# Editing an antibody against a Selenomonas DUF370 protein

The target is a DUF370 domain-containing protein from Selenomonas, or one domain of it: MFLHLGRNISVRIADVVSIHDIRLFTAPGAPGCDLLQRQRAAGSVIDAAREKQPKSLIITEKNIYLSAISPMTLMRRARQTYGTTD

The starting binder is an antibody Fv: VH: QVQLQQSGPRLVRPSQTLSLTCAISGDSVDNDDMIWSWIRQSPSRGLEWLGRTWYVSSWRNDYAVSVKSRITVNPDTSRNQFTLQLNSVTPEDTALYYCARELLDVILASWYFDYWGQGTLVTVSS VL: QSALTQPASVSGSPGQSITISCTGTSSDVGYLNWVSWYQQHPDKAPKVLLYEVNNRPSGVSSRFSGSKSGNTASLTISGLQAEDQADYHCSSYDSSHLWVFGGGTKLTVL

The site centres on a helical stretch of the target bearing Cys33, Asp34, Gln37 and Arg40, and a loop bearing Ala27, Pro28 and Gly29. Heavy CDR1 and CDR2 meet the loop, light CDR1 lies against the helix, and both CDR3s span the two. Residues are numbered sequentially along each chain. All structures here are modelled, and every effect on binding is calculated from them, not measured.

## The Asp34 helix and the Pro28 loop

The first round changes light tyrosine 31 and light leucine 32 to histidine. The tyrosine hydrogen-bonds to target Asp34 and Arg38, and the leucine rests against target Asp34 and Gln37. The pair is predicted to weaken binding, so the starting antibody remains the working design. The variant cannot be placed reliably on the target, and neither edit can be blamed alone.

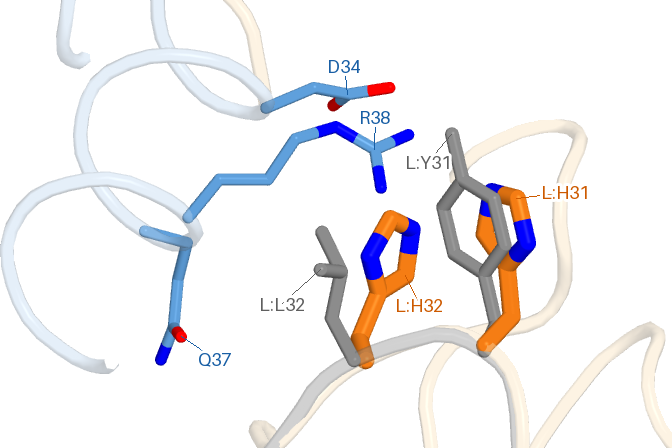
Light Tyr31 and Leu32 (old side chains, gray) become histidines (new, orange) near target Asp34, Gln37 and Arg38 (blue), with the variant laid onto the earlier pose. The close-ups each come from a single predicted structure, whose polar contacts are dashed; the text goes by what most predictions agree on, which may be fewer bonds.

Round two changes heavy tryptophan 54, which covers target Ala27 and Pro28, to phenylalanine. Predicted affinity increases, and the variant becomes the working design. The smaller ring keeps only the contact with Pro28. Light His97 now reaches that proline as heavy Trp111 leaves it, and light Glu52 loses its hydrogen bond to target Gln37. Less bulk may let the target loop settle more comfortably.

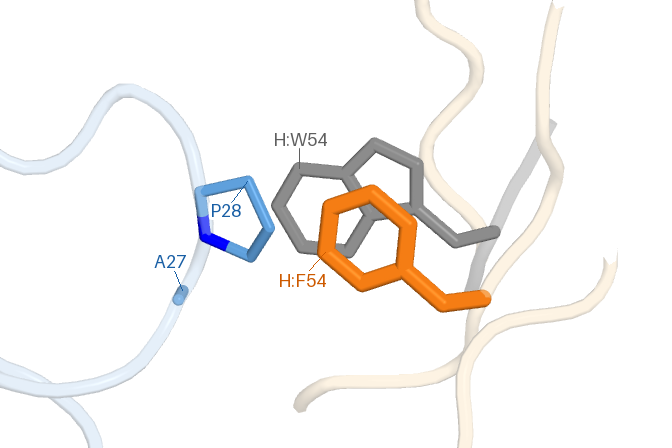
Heavy tryptophan 54 to phenylalanine, beside target Ala27 and Pro28.

Round three combines heavy phenylalanine 54 to tyrosine with light tyrosine 31 to isoleucine. The old residues touch target Pro28 and hydrogen-bond to target Asp34, respectively. The result is a large predicted loss, and neither edit is kept. No dependable pose emerges. Isoleucine cannot supply the tyrosine's hydrogen bond, but the hydroxyl added at heavy 54 could also contribute.

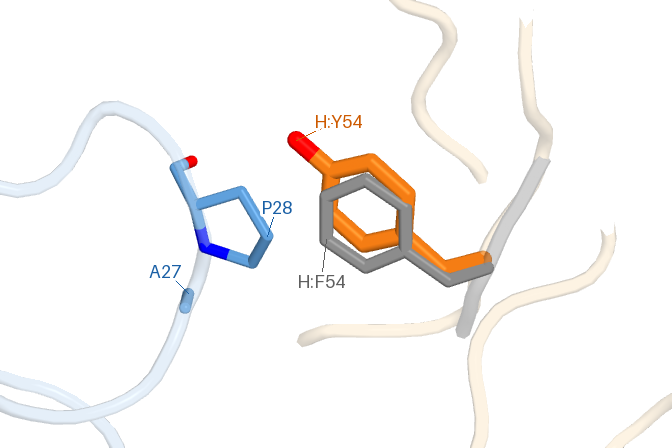
Heavy phenylalanine 54 to tyrosine, overlaid on the earlier pose with target Ala27 and Pro28.

In round four, heavy isoleucine 35, another neighbour of target Pro28, changes to leucine. The calculation strongly disfavors it, and isoleucine stays. The variant's placement is too uncertain to read contacts from. Because these side chains are isomers, the position of the branch probably matters more than hydrophobicity alone.

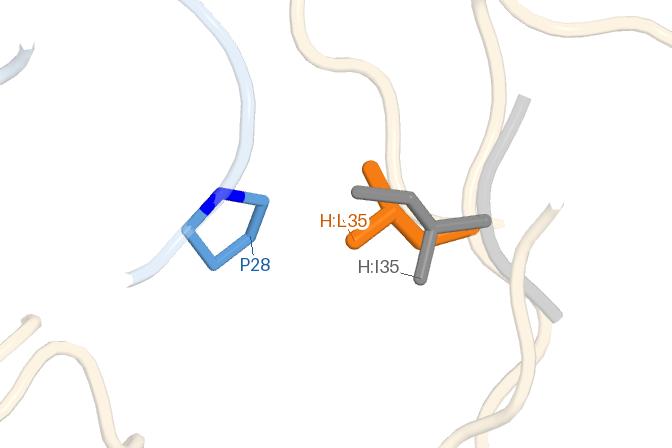
Heavy isoleucine 35 to leucine, with target Pro28.

## Around Gln37

Round five changes heavy leucine 108 to tyrosine and heavy alanine 109 to serine. Both old residues make backbone hydrogen bonds to target Gln37; the leucine also leans on target Arg40, and the alanine on Leu36 and Gln37. The predicted effect is negative, and the pair is dropped. The tyrosine hydrogen-bonds to target Asp47 and meets Pro54, while the serine only grazes Arg40. Heavy Leu104, Ile107 and Trp111 all lose earlier contacts, suggesting that heavy CDR3 shifts into a poorer fit.

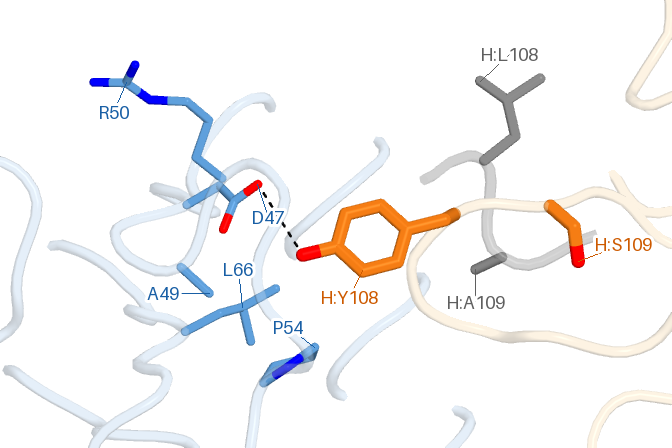
Heavy leucine 108 to tyrosine and alanine 109 to serine near target Asp47, Pro54 and Leu66, with the old binder laid onto the new pose.

Light tryptophan 34 lies across target Asp34 and Gln37, and round six changes it to arginine. Predicted affinity decreases, so tryptophan is retained. The arginine forms a salt bridge with target Asp34, hydrogen-bonds to the Cys33 backbone and still touches Gln37, but heavy Ala109 loses its hold on that glutamine. The new polar contacts may not repay the cost of shedding water and losing a broad aromatic face.

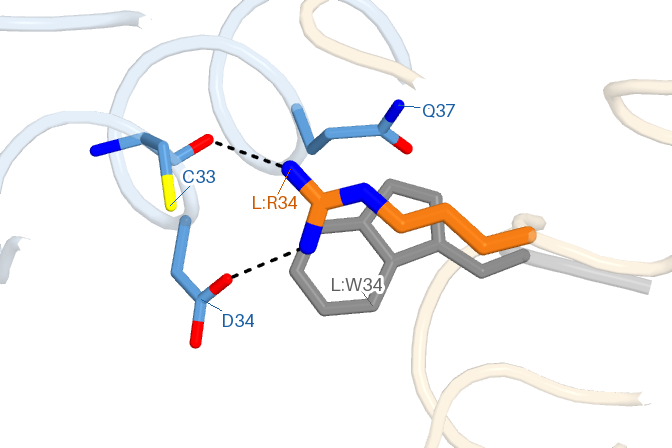
Light tryptophan 34 to arginine, among target Cys33, Asp34 and Gln37.

Round seven pairs heavy isoleucine 107 to valine with heavy tryptophan 111 to glycine. The isoleucine contacts target Asp47, and the tryptophan target Thr26 and Cys33. Together the edits are predicted to weaken binding greatly and are set aside. The model finds no reliable arrangement. Removing the tryptophan could leave a cavity and loosen the loop, though this round does not separate the edits.

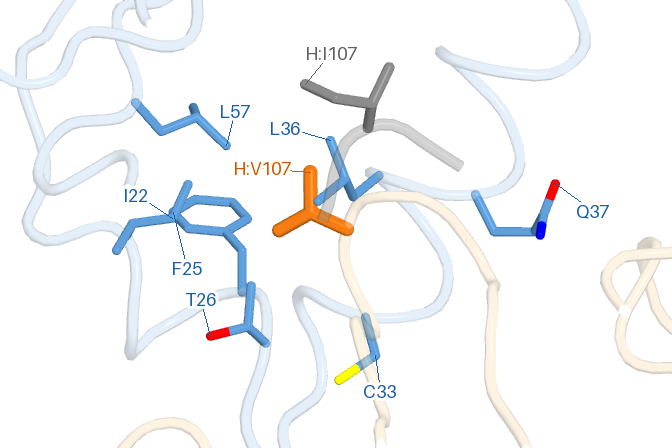
Heavy isoleucine 107 to valine, overlaid on the earlier pose, with target residues including Ile22, Thr26, Cys33 and Leu36.

In round eight, light asparagine 33, which only brushes target Gln37 and Ala41, changes to phenylalanine. A predicted loss leaves the working design as it is. The ring settles against target Ala41, but light Leu32 parts from target Gln37. Extra bulk here plausibly disturbs the neighbouring fit.

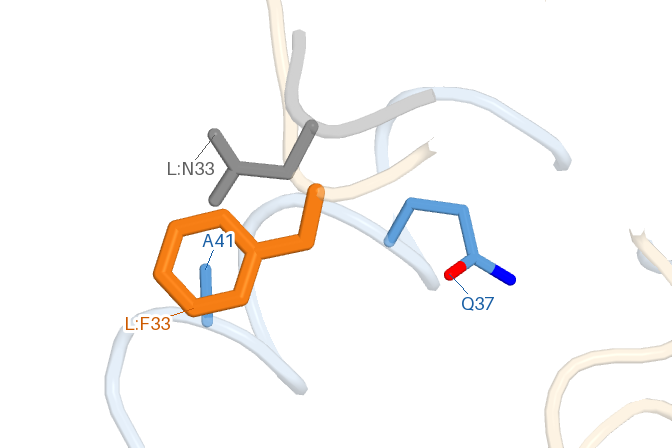
Light asparagine 33 to phenylalanine, next to target Gln37 and Ala41.

## The Asp47 strand and the neighbouring helix

Round nine changes heavy phenylalanine 54, against target Pro28, to leucine, and heavy isoleucine 107, against target Asp47, to valine. The calculation favors the pair, and both edits enter the working design. The leucine only skims target Ala27 and Pro28, while the valine touches target Leu66 as well as Asp47. Heavy Trp111 and light Tyr93 close on target Pro28, although heavy Asp32 loses its salt bridge to target Arg23 and light His97 leaves target Cys33. Repacking around the proline or along the strands could account for the gain.

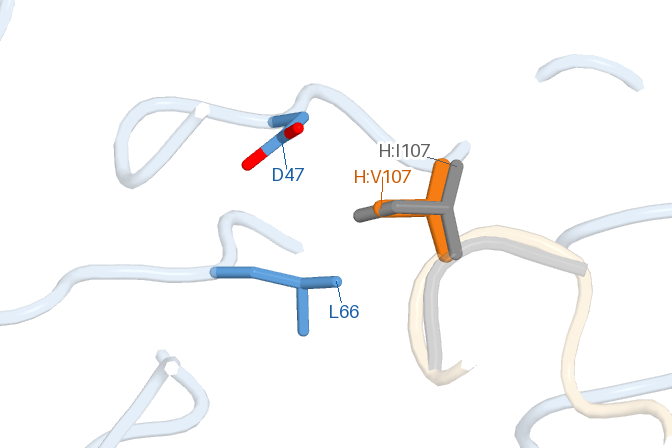
Heavy isoleucine 107 to valine, beside target Asp47 and Leu66.

Round ten changes heavy valine 107, seated on target Asp47 and Leu66, to asparagine. The edit is predicted to weaken binding and is not kept. The asparagine trades those contacts for a backbone hydrogen bond to target Arg40, which loses its contact with heavy Leu108 and a salt bridge with light Glu52. Although the salt bridge to target Arg23 returns, a nonpolar side chain seems better suited beside target Leu66.

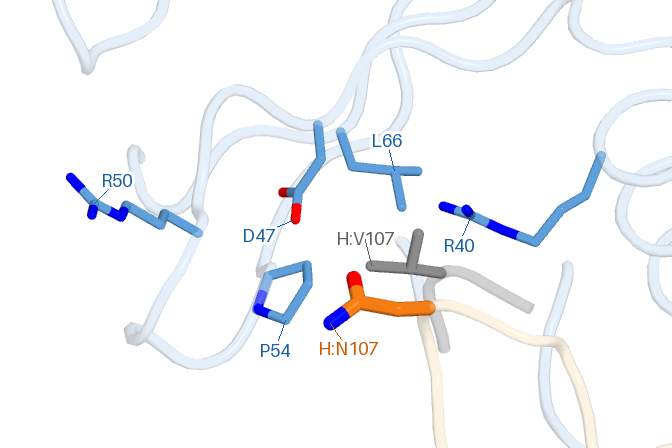
Heavy valine 107 to asparagine, with target residues including Arg40, Asp47 and Leu66.

Round eleven changes light tyrosine 31, which rests on and hydrogen-bonds to target Asp34, to threonine. Predicted affinity decreases sharply, and tyrosine stays. There is no trustworthy pose, but threonine's hydroxyl probably sits too close to the backbone to substitute. A need for tyrosine's reach and ring would also fit the histidine and isoleucine variants.

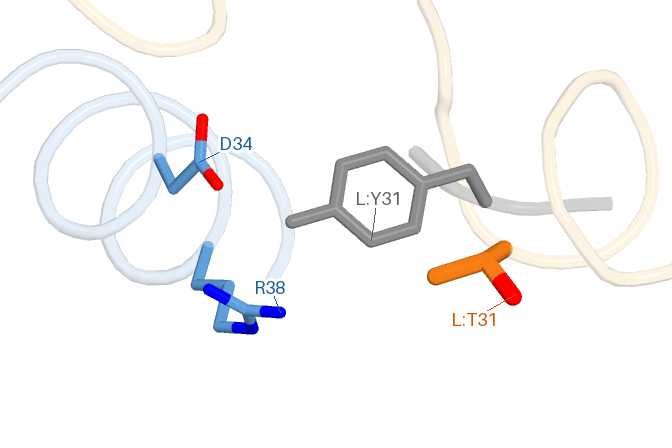
Light tyrosine 31 to threonine, overlaid on the earlier pose with target Asp34 and Arg38.

Heavy leucine 108 touches target Arg40 and makes a backbone hydrogen bond to target Gln37; round twelve changes it to alanine. This yields a predicted gain and is carried forward. The alanine keeps the hydrogen bond and gives up the arginine contact. Light Glu52 now lies against target Arg40, and light Asn33 gains a backbone hydrogen bond to target Gln37. The smaller side chain may let the light chain approach the helix.

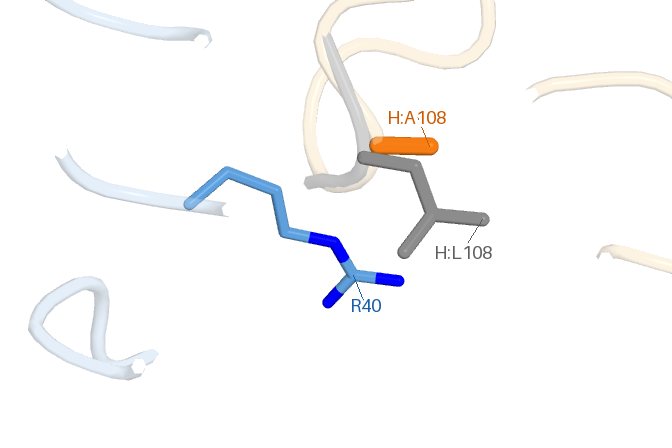
Heavy leucine 108 to alanine, near target Arg40.

Round thirteen changes heavy valine 107, still against target Asp47 and Leu66, to leucine. Predicted affinity is essentially unchanged, and the working design keeps valine. The leucine contacts Asp47 but not Leu66, suggesting that nonpolar character matters more here than that particular contact.

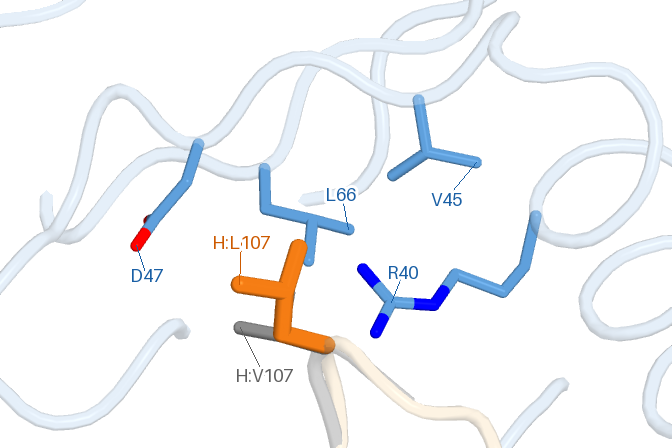
Heavy valine 107 to leucine, among target Arg40, Val45, Asp47 and Leu66.

## The Ile22 patch and light CDR3

Round fourteen combines heavy valine 106 to phenylalanine with light leucine 32 to asparagine. The valine sits against target Ile22 and Pro54, and the leucine against target Asp34 and Gln37. The predicted effect is strongly negative, and both edits are discarded. With the pose unresolved, crowding by the ring and loss of the leucine's nonpolar surface both remain possible causes.

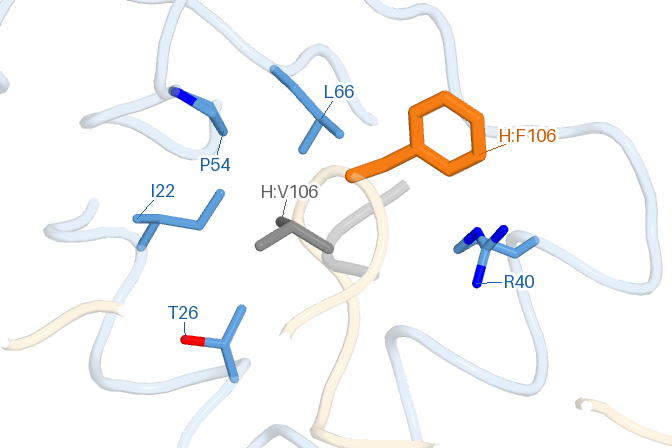
Heavy valine 106 to phenylalanine, with target residues including Ile22, Thr26 and Pro54.

In round fifteen, light tyrosine 93, which borders target Pro28, changes to arginine. The calculation disfavors the edit, so tyrosine remains. The arginine still touches the proline, but light Trp34 loses contact with target Asp34. A flat ring is probably a better partner for proline than a flexible, charged chain.

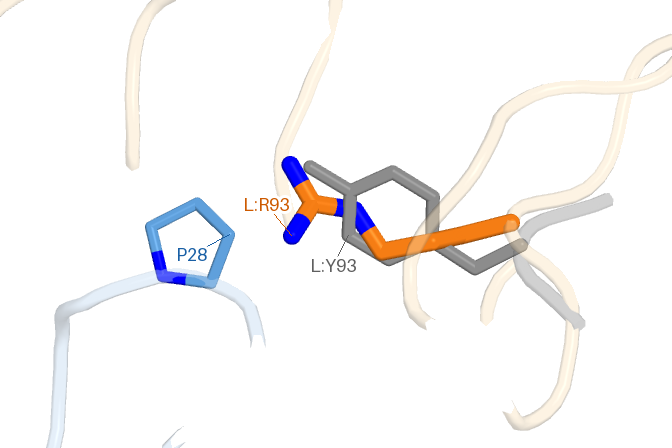
Light tyrosine 93 to arginine, beside target Pro28.

Round sixteen changes heavy valine 106 to arginine and light histidine 97 to tyrosine. The valine contacts target Ile22 and Pro54; the histidine lies along target Pro28 and Gly29, hydrogen-bonding to the Gly29 backbone and to Asp34. A large predicted loss follows, and neither edit is adopted. The arginine keeps the valine's contacts but brings positive charge close to target Arg23. The tyrosine adds contacts with target Cys33 and the Asp34 backbone but loses the bond to Gly29. Charge repulsion, the lost bond or both could be responsible.

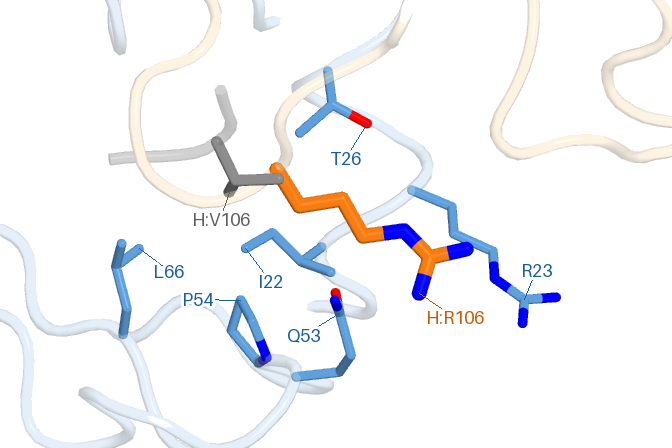
Heavy valine 106 to arginine, with target residues including Ile22, Arg23 and Pro54.

## The interface as a whole

The best design of the series comes from round twelve: VH: QVQLQQSGPRLVRPSQTLSLTCAISGDSVDNDDMIWSWIRQSPSRGLEWLGRTLYVSSWRNDYAVSVKSRITVNPDTSRNQFTLQLNSVTPEDTALYYCARELLDVVAASWYFDYWGQGTLVTVSS VL: QSALTQPASVSGSPGQSITISCTGTSSDVGYLNWVSWYQQHPDKAPKVLLYEVNNRPSGVSSRFSGSKSGNTASLTISGLQAEDQADYHCSSYDSSHLWVFGGGTKLTVL

It differs from the start by heavy tryptophan 54 to leucine, heavy isoleucine 107 to valine and heavy leucine 108 to alanine. Its predicted binding is far stronger, and its interface is modelled with confidence.

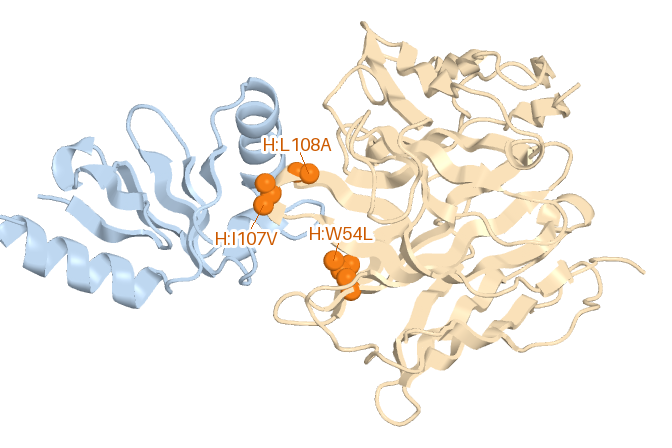
The final complex, with the target pale blue, the binder pale orange and the side chains that differ from the start as orange spheres.

At target Pro28, the predictions favor a close surround of heavy Ile35 and Trp111 with light Tyr93 and His97, and something smaller than tryptophan at heavy 54. Along target Asp34 and Gln37, they favor aromatic light Tyr31 and Trp34, nonpolar light Leu32, and compact residues at heavy 108 and light 33 that allow backbone hydrogen bonds. Toward target Ile22, Pro54 and Leu66, they favor modest aliphatic side chains: valine at heavy 106, and valine or leucine at heavy 107. The evidence for heavy 106 and 111 and light 32 and 97 comes only from paired edits.

The calculations argue against shortening light Tyr31, moving the branch of heavy Ile35, adding bulk beside the target helix, putting a polar amide at heavy 107, and replacing these packing residues with arginine, even where it can form a salt bridge.